The target was a GUN4-like domain-containing protein from Porphyridium.

Target sequence: MKLQENNIDSKDNLLEIFKQLNQKEICEQLEQVDSQDAQYLDFLIDILRSRKVSEKNFPTYVDALIYEYVYKHDPALLEAKFKEGLLILQSESNVNYQDLQNLLINKEFLEADLLTQKKLREVTRLQSREWLYFTDIKKIPSMDLEIIDRLWRIHSLDNFGFSIQKKIWLSVNKDWKQLWSKIGWEVNNQPLRYPNEFTWDINAPKGHLPLFNQLRGVHVLSEIFNHKNCKVDS

Starting minibinder sequence: MTLKEILEEIKKLPPEEQLEGLEEITEEILENGTKEDYQLFLKIAKEAYKKYKEEEGEDSDENQVPYLFFSPSEIEILEKR

All structures and outcomes described here come from computation, not from experimental measurement.

## Design 1

Tyr67Arg replaced a helix 4 tyrosine that rested against target Trp176 and Val218. The design ranked worse than the starting sequence, which remained the baseline. No reliable binding mode emerged, possibly because a flexible, charged side chain suits this nonpolar patch less well than a ring.

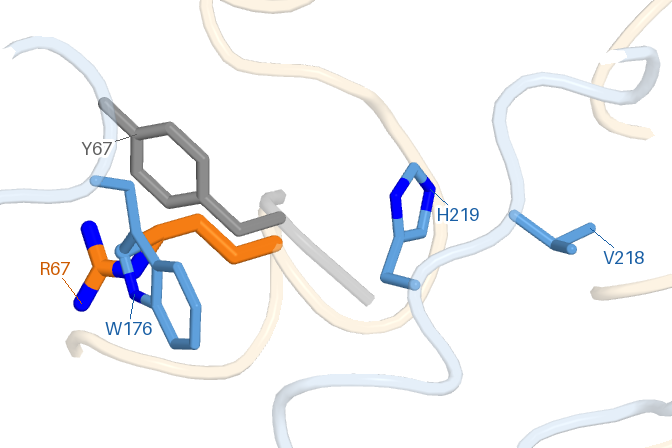
Tyr67Arg near target Trp176, Val218 and His219, with the old side chain gray, the new one orange and target residues blue. Dashes in these pictures mark polar contacts in a single prediction; the discussion ignores those that don't recur across predictions.

## Design 2

Phe70Gln changed a loop residue that only grazed target Arg216, Gly217 and Val218. The mutation was predicted to be deleterious, and the complex could not be modelled with confidence. Such marginal contacts did not explain the loss; the ring may support the binder's own structure.

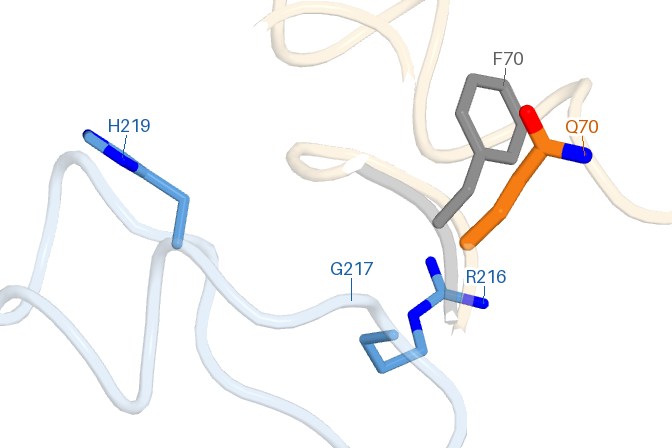
Phe70Gln near target Arg216, Gly217 and His219.

## Design 3

Glu20Asp+Glu23Asp+Phe69Leu shortened three side chains. In helix 2, Glu20 lay against target Tyr133, near the like-charged Asp136, while Glu23 contacted Tyr133 and Phe134 and hydrogen-bonded to the Phe134 backbone. Phe69, in helix 4, leaned on Phe134.

The combination ranked far better and became the baseline. Asp20 hydrogen-bonded to target Thr135 and to the backbone of Phe134 and Thr135. Asp23 bonded to Trp131 and His219 and formed a salt bridge with Arg216, whereas Leu69 only skimmed the target. Binder Tyr52 gained a hydrogen bond to target Glu223, although some packing elsewhere was lost. The shorter acids may have fitted their polar partners better, but no mutation could be credited individually.

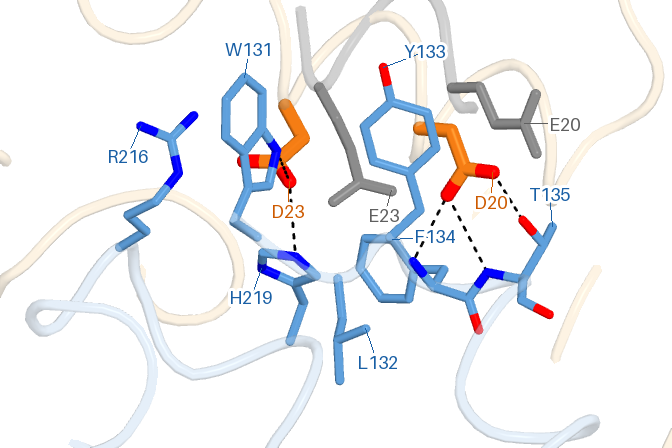
Glu20Asp and Glu23Asp near target Trp131, Tyr133, Phe134, Thr135, Arg216 and His219.

## Design 4

Ser71Tyr enlarged a loop residue lying against target Trp180. It was expected to reduce affinity sharply. The tyrosine still met Trp180 and added hydrogen bonds to the target backbone at Gln214 and Leu215, so the contacts did not account for the result. Its bulk may have strained the loop.

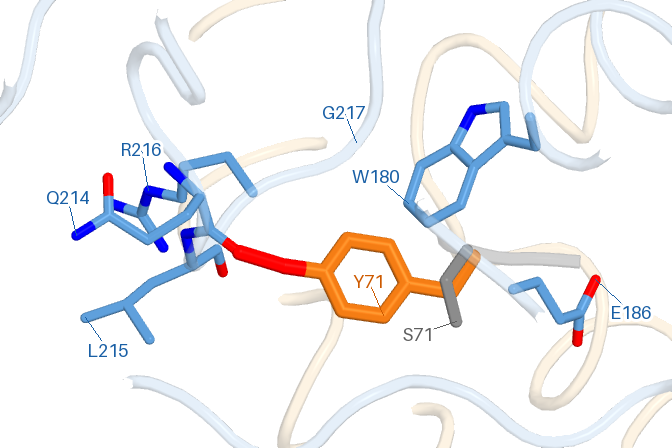
Ser71Tyr near target Trp180, Gln214 and Leu215.

## Design 5

In Glu24Ser+Pro72Leu+Glu76Thr, the original Glu24 hydrogen-bonded to target Tyr133, Pro72 sat against Lys177, Trp180 and Glu186, and Glu76 brushed Asn189. The design ranked far below the baseline. Ser24 scarcely reached Tyr133, Leu72 exchanged Lys177 for Pro191, and Thr76 made no lasting contact. Losing either the Tyr133 bond or the rigid proline could have contributed.

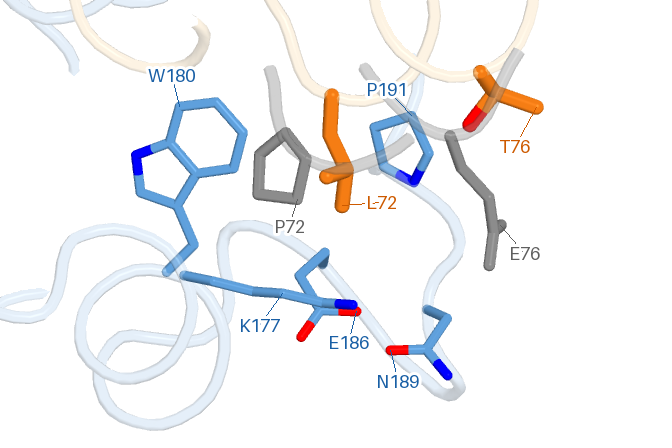
Pro72Leu and Glu76Thr near target Lys177, Trp180, Glu186, Asn189 and Pro191.

## Design 6

Pro72Glu altered only the helix 5 proline that adjoined target Lys177, Trp180 and Glu186. The prediction was strongly deleterious. Glu72 formed a salt bridge with Lys177 but left Trp180 and lay near the like-charged Glu186, while binder Tyr67 lost its backbone hydrogen bond to target Val218. The new ion pair apparently could not compensate for the proline's compact fit.

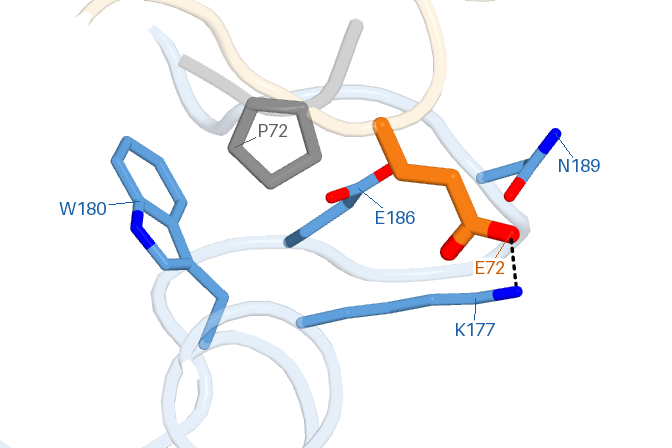
Pro72Glu near target Lys177, Trp180 and Glu186.

## Design 7

Tyr67Arg was applied to the design 3 baseline, where the tyrosine contacted target Trp176 and Lys177 and shared a backbone hydrogen bond with Val218. It was expected to hurt considerably. Again the binder had no dependable placement; besides removing the ring, arginine would bring a positive charge close to Lys177.

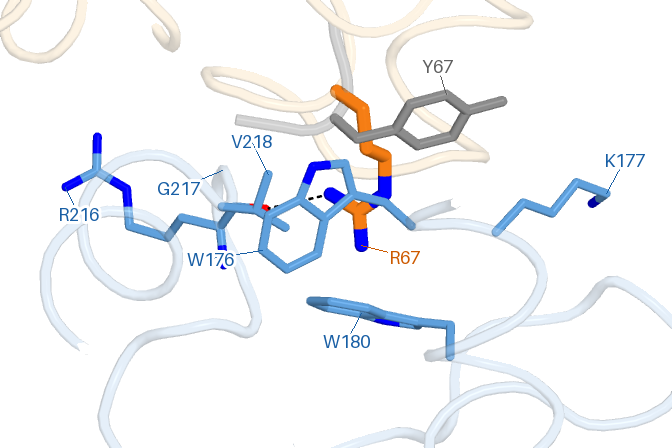
Tyr67Arg near target Trp176, Lys177 and Val218.

## Design 8

Leu19Tyr replaced a helix 2 leucine in contact with target Phe134. The design ranked much worse, and its binding mode was uncertain. A larger ring with a polar tip may fit this hydrophobic contact less well than leucine.

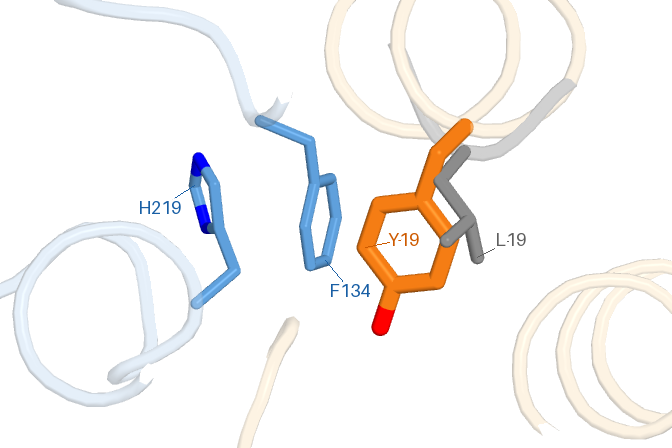
Leu19Tyr, laid onto the baseline pose, near target Phe134 and His219.

## Design 9

Gly21Lys+Gln64Asp+Tyr67Arg changed a glycine without stable target contact and two helix 4 residues. Gln64 lay against target Trp176 and hydrogen-bonded to its backbone, and Tyr67 engaged Trp176, Lys177 and Val218. A large reduction in affinity was predicted, with no trustworthy model of the complex. Tyr67Arg had been very unfavorable alone, so the effects of the other mutations remained unknown.

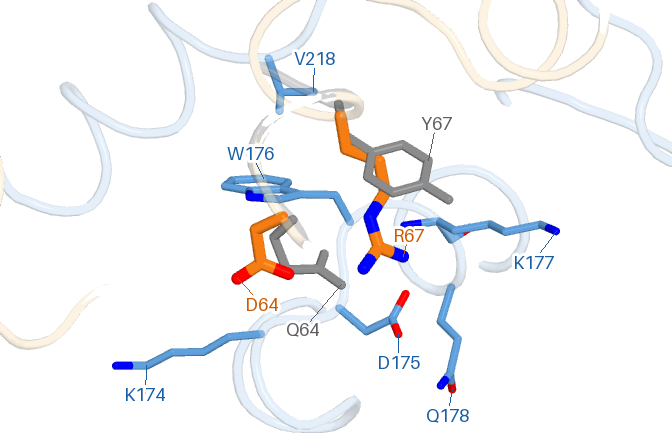
Gln64Asp and Tyr67Arg, laid onto the baseline pose, near target Asp175, Trp176, Lys177 and Val218.

## Design 10

Asp23Leu removed the acid that hydrogen-bonded to target Trp131 and His219 and paired with Arg216. The mutation was expected to enhance affinity, and this design became the baseline. Leu23 nestled against target Tyr133, Phe134 and His219. Binder Leu69 now reached Phe134 and Tyr49 bonded to Ser222, although Pro72 lost contact with Lys177 and Ser73 its bond to Glu186. Covering these rings with a nonpolar side chain probably outweighed the lost polar bonds, which carry the cost of stripping water from a charge.

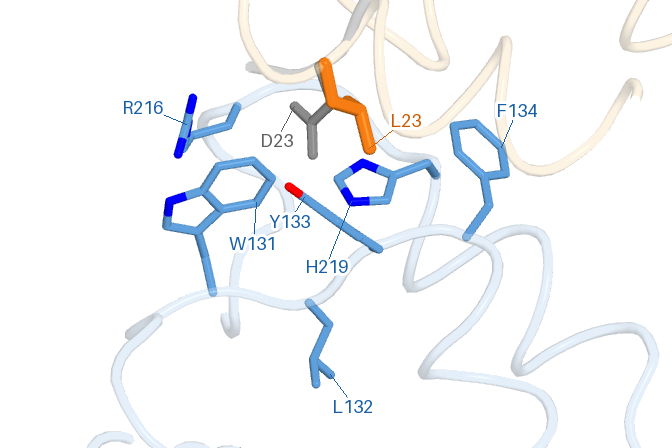
Asp23Leu near target Trp131, Tyr133, Phe134, Arg216 and His219.

## Design 11

Phe70Gln was introduced into the design 10 baseline, where the phenylalanine made only glancing contact with target Arg216 and Gly217. It ranked far worse and yielded no credible binding mode. As in design 2, an indirect structural role for the ring seemed plausible.

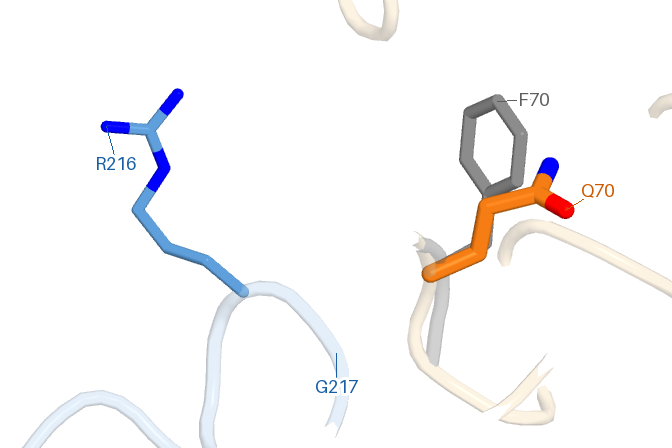
Phe70Gln, laid onto the baseline pose, near target Arg216 and Gly217.

## Design 12

Leu68Thr changed a helix 4 leucine surrounded by target Phe134, Trp176, Val218 and His219, with its backbone hydrogen-bonded to His219. This was predicted to be highly deleterious, and the binder could not be placed reliably. Smaller, more polar and less helix-friendly, threonine probably filled the hydrophobic site poorly.

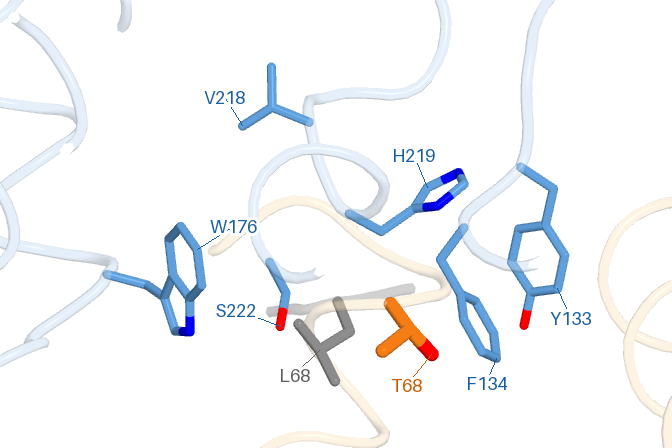
Leu68Thr near target Phe134, Trp176, Val218 and His219.

## Design 13

Tyr67Phe removed just the hydroxyl from the residue adjoining target Trp176, Lys177 and Val218. The design ranked worse than the baseline. Phe67 kept the same contacts, although binder Tyr49 lost its hydrogen bond to target Ser222. The local contacts did not explain the preference for tyrosine, but a ring alone was apparently not enough.

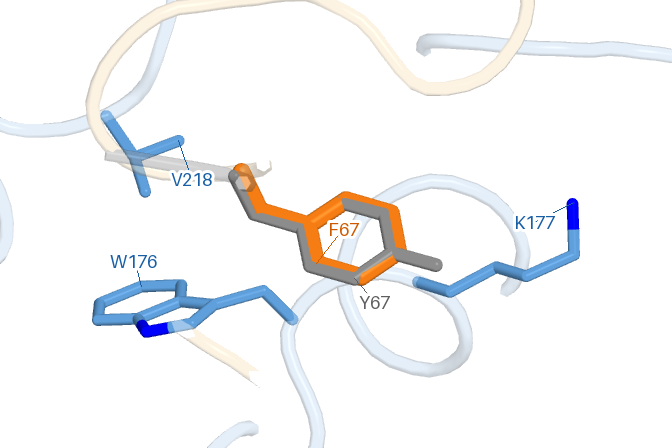
Tyr67Phe near target Trp176, Lys177 and Val218.

## Design 14

Leu19Tyr+Tyr52Glu+Glu58Lys altered three sites. Leu19 touched target Phe134; Tyr52, in helix 3, lay against Lys138 and Glu223 and hydrogen-bonded to the latter; and Glu58, in a loop, grazed Asn226.

Together they were expected to hurt greatly. Tyr19 contacted Phe134 and His219, Glu52 met Phe134 but sat near the like-charged Glu223, and Lys58 had no persistent partner. Binder Asp20 also lost its bonds to the target backbone. Charge repulsion and a displaced helix 2 were both possible causes.

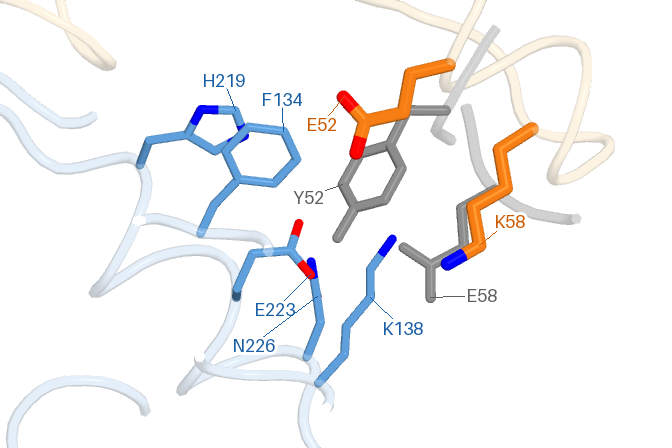
Tyr52Glu and Glu58Lys near target Phe134, Lys138, Glu223 and Asn226.

## Design 15

In Leu23Tyr+Gln64Tyr+Pro72Asn, the replaced Leu23 had contacted target Tyr133, Phe134 and His219, Gln64 had engaged Asp175 and Trp176, and Pro72 had rested on Trp180. The ranking was far worse, and no convincing complex was obtained. Crowding by either tyrosine or loss of the proline might have been responsible; these effects could not be separated.

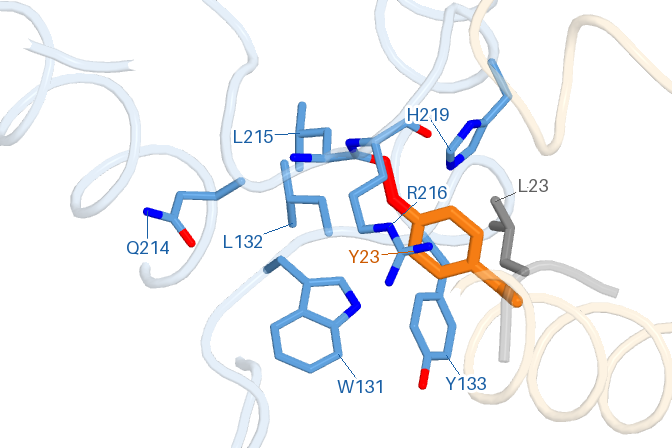
Leu23Tyr near target Trp131, Tyr133, Arg216 and His219.

## Design 16

Tyr52Glu alone replaced the ring that lay against target Lys138 and hydrogen-bonded to Glu223. It was predicted to reduce affinity severely, leaving the binder's position unresolved. Consistent with design 14, replacing a hydrogen-bond donor with an acid beside Glu223 probably turned attraction into repulsion.

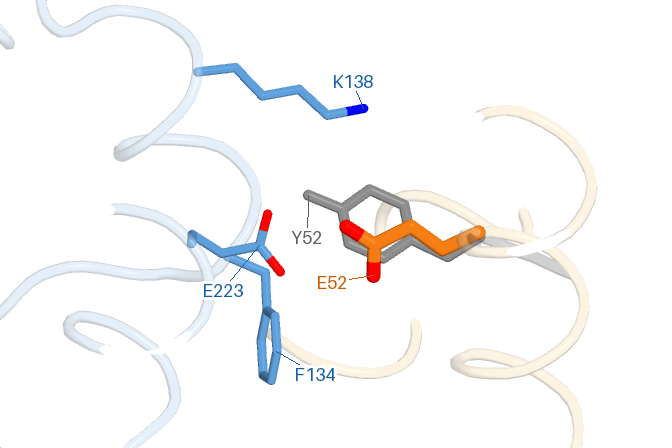
Tyr52Glu, laid onto the baseline pose, near target Phe134, Lys138 and Glu223.

## Design 17

Asp20Glu+Glu56Asn+Tyr67Pro changed the aspartate bonded to target Phe134 and Thr135, a glutamate near the like-charged Glu223, and the tyrosine engaging Trp176, Lys177 and Val218. The set ranked far worse and gave no reliable pose. Proline could have distorted helix 4, and the longer Glu20 could have disturbed the hydrogen bonds, but neither change was tested alone.

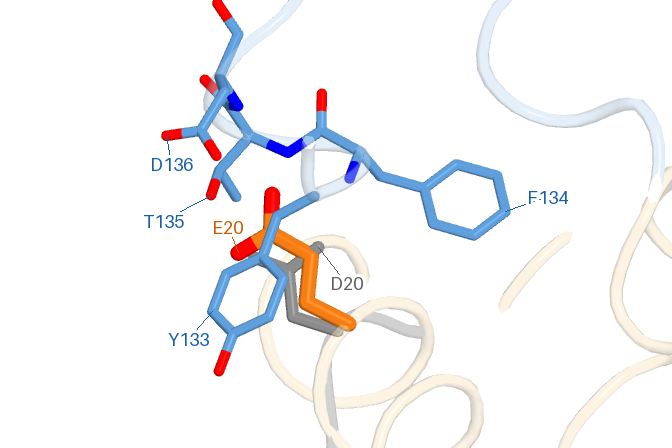
Asp20Glu, laid onto the baseline pose, near target Tyr133, Phe134, Thr135 and Asp136.

## Final design and target preferences

Design 10 ranked best overall, far above the start, and had a confidently predicted interface. It carried Glu20Asp+Glu23Leu+Phe69Leu.

Final sequence: MTLKEILEEIKKLPPEEQLDGLLEITEEILENGTKEDYQLFLKIAKEAYKKYKEEEGEDSDENQVPYLLFSPSEIEILEKR

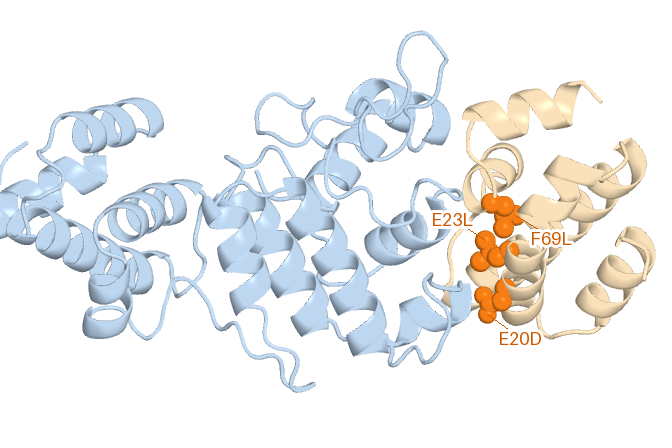
The final complex, with the target pale blue, the binder pale orange and side chains differing from the start as orange spheres.

The predictions favored an aliphatic center against target Phe134 and its neighbors Tyr133, Trp176, Val218 and His219, supplied by binder Leu19, Leu23 and Leu68. Leu69 also lay there, although its contribution was never isolated. Around this center they favored tyrosine at binder position 67 against target Trp176 and Lys177, tyrosine at 52 bonding to target Glu223, and the compact Ser71 and Pro72 against target Trp180. Binder Asp20 bonded to the target backbone at Phe134 and Thr135, but was tested only in combinations. Phe70 was worth retaining despite its slight contact.

The predictions disfavored acids at binder positions 52 and 72, near target Glu223 and Glu186, and tyrosine at 19 or 71. They also disfavored threonine at 68, glutamine at 70, and arginine or even phenylalanine at 67. New hydrogen bonds or salt bridges did not ensure a better ranking, and at position 23 nonpolar packing was preferred to both.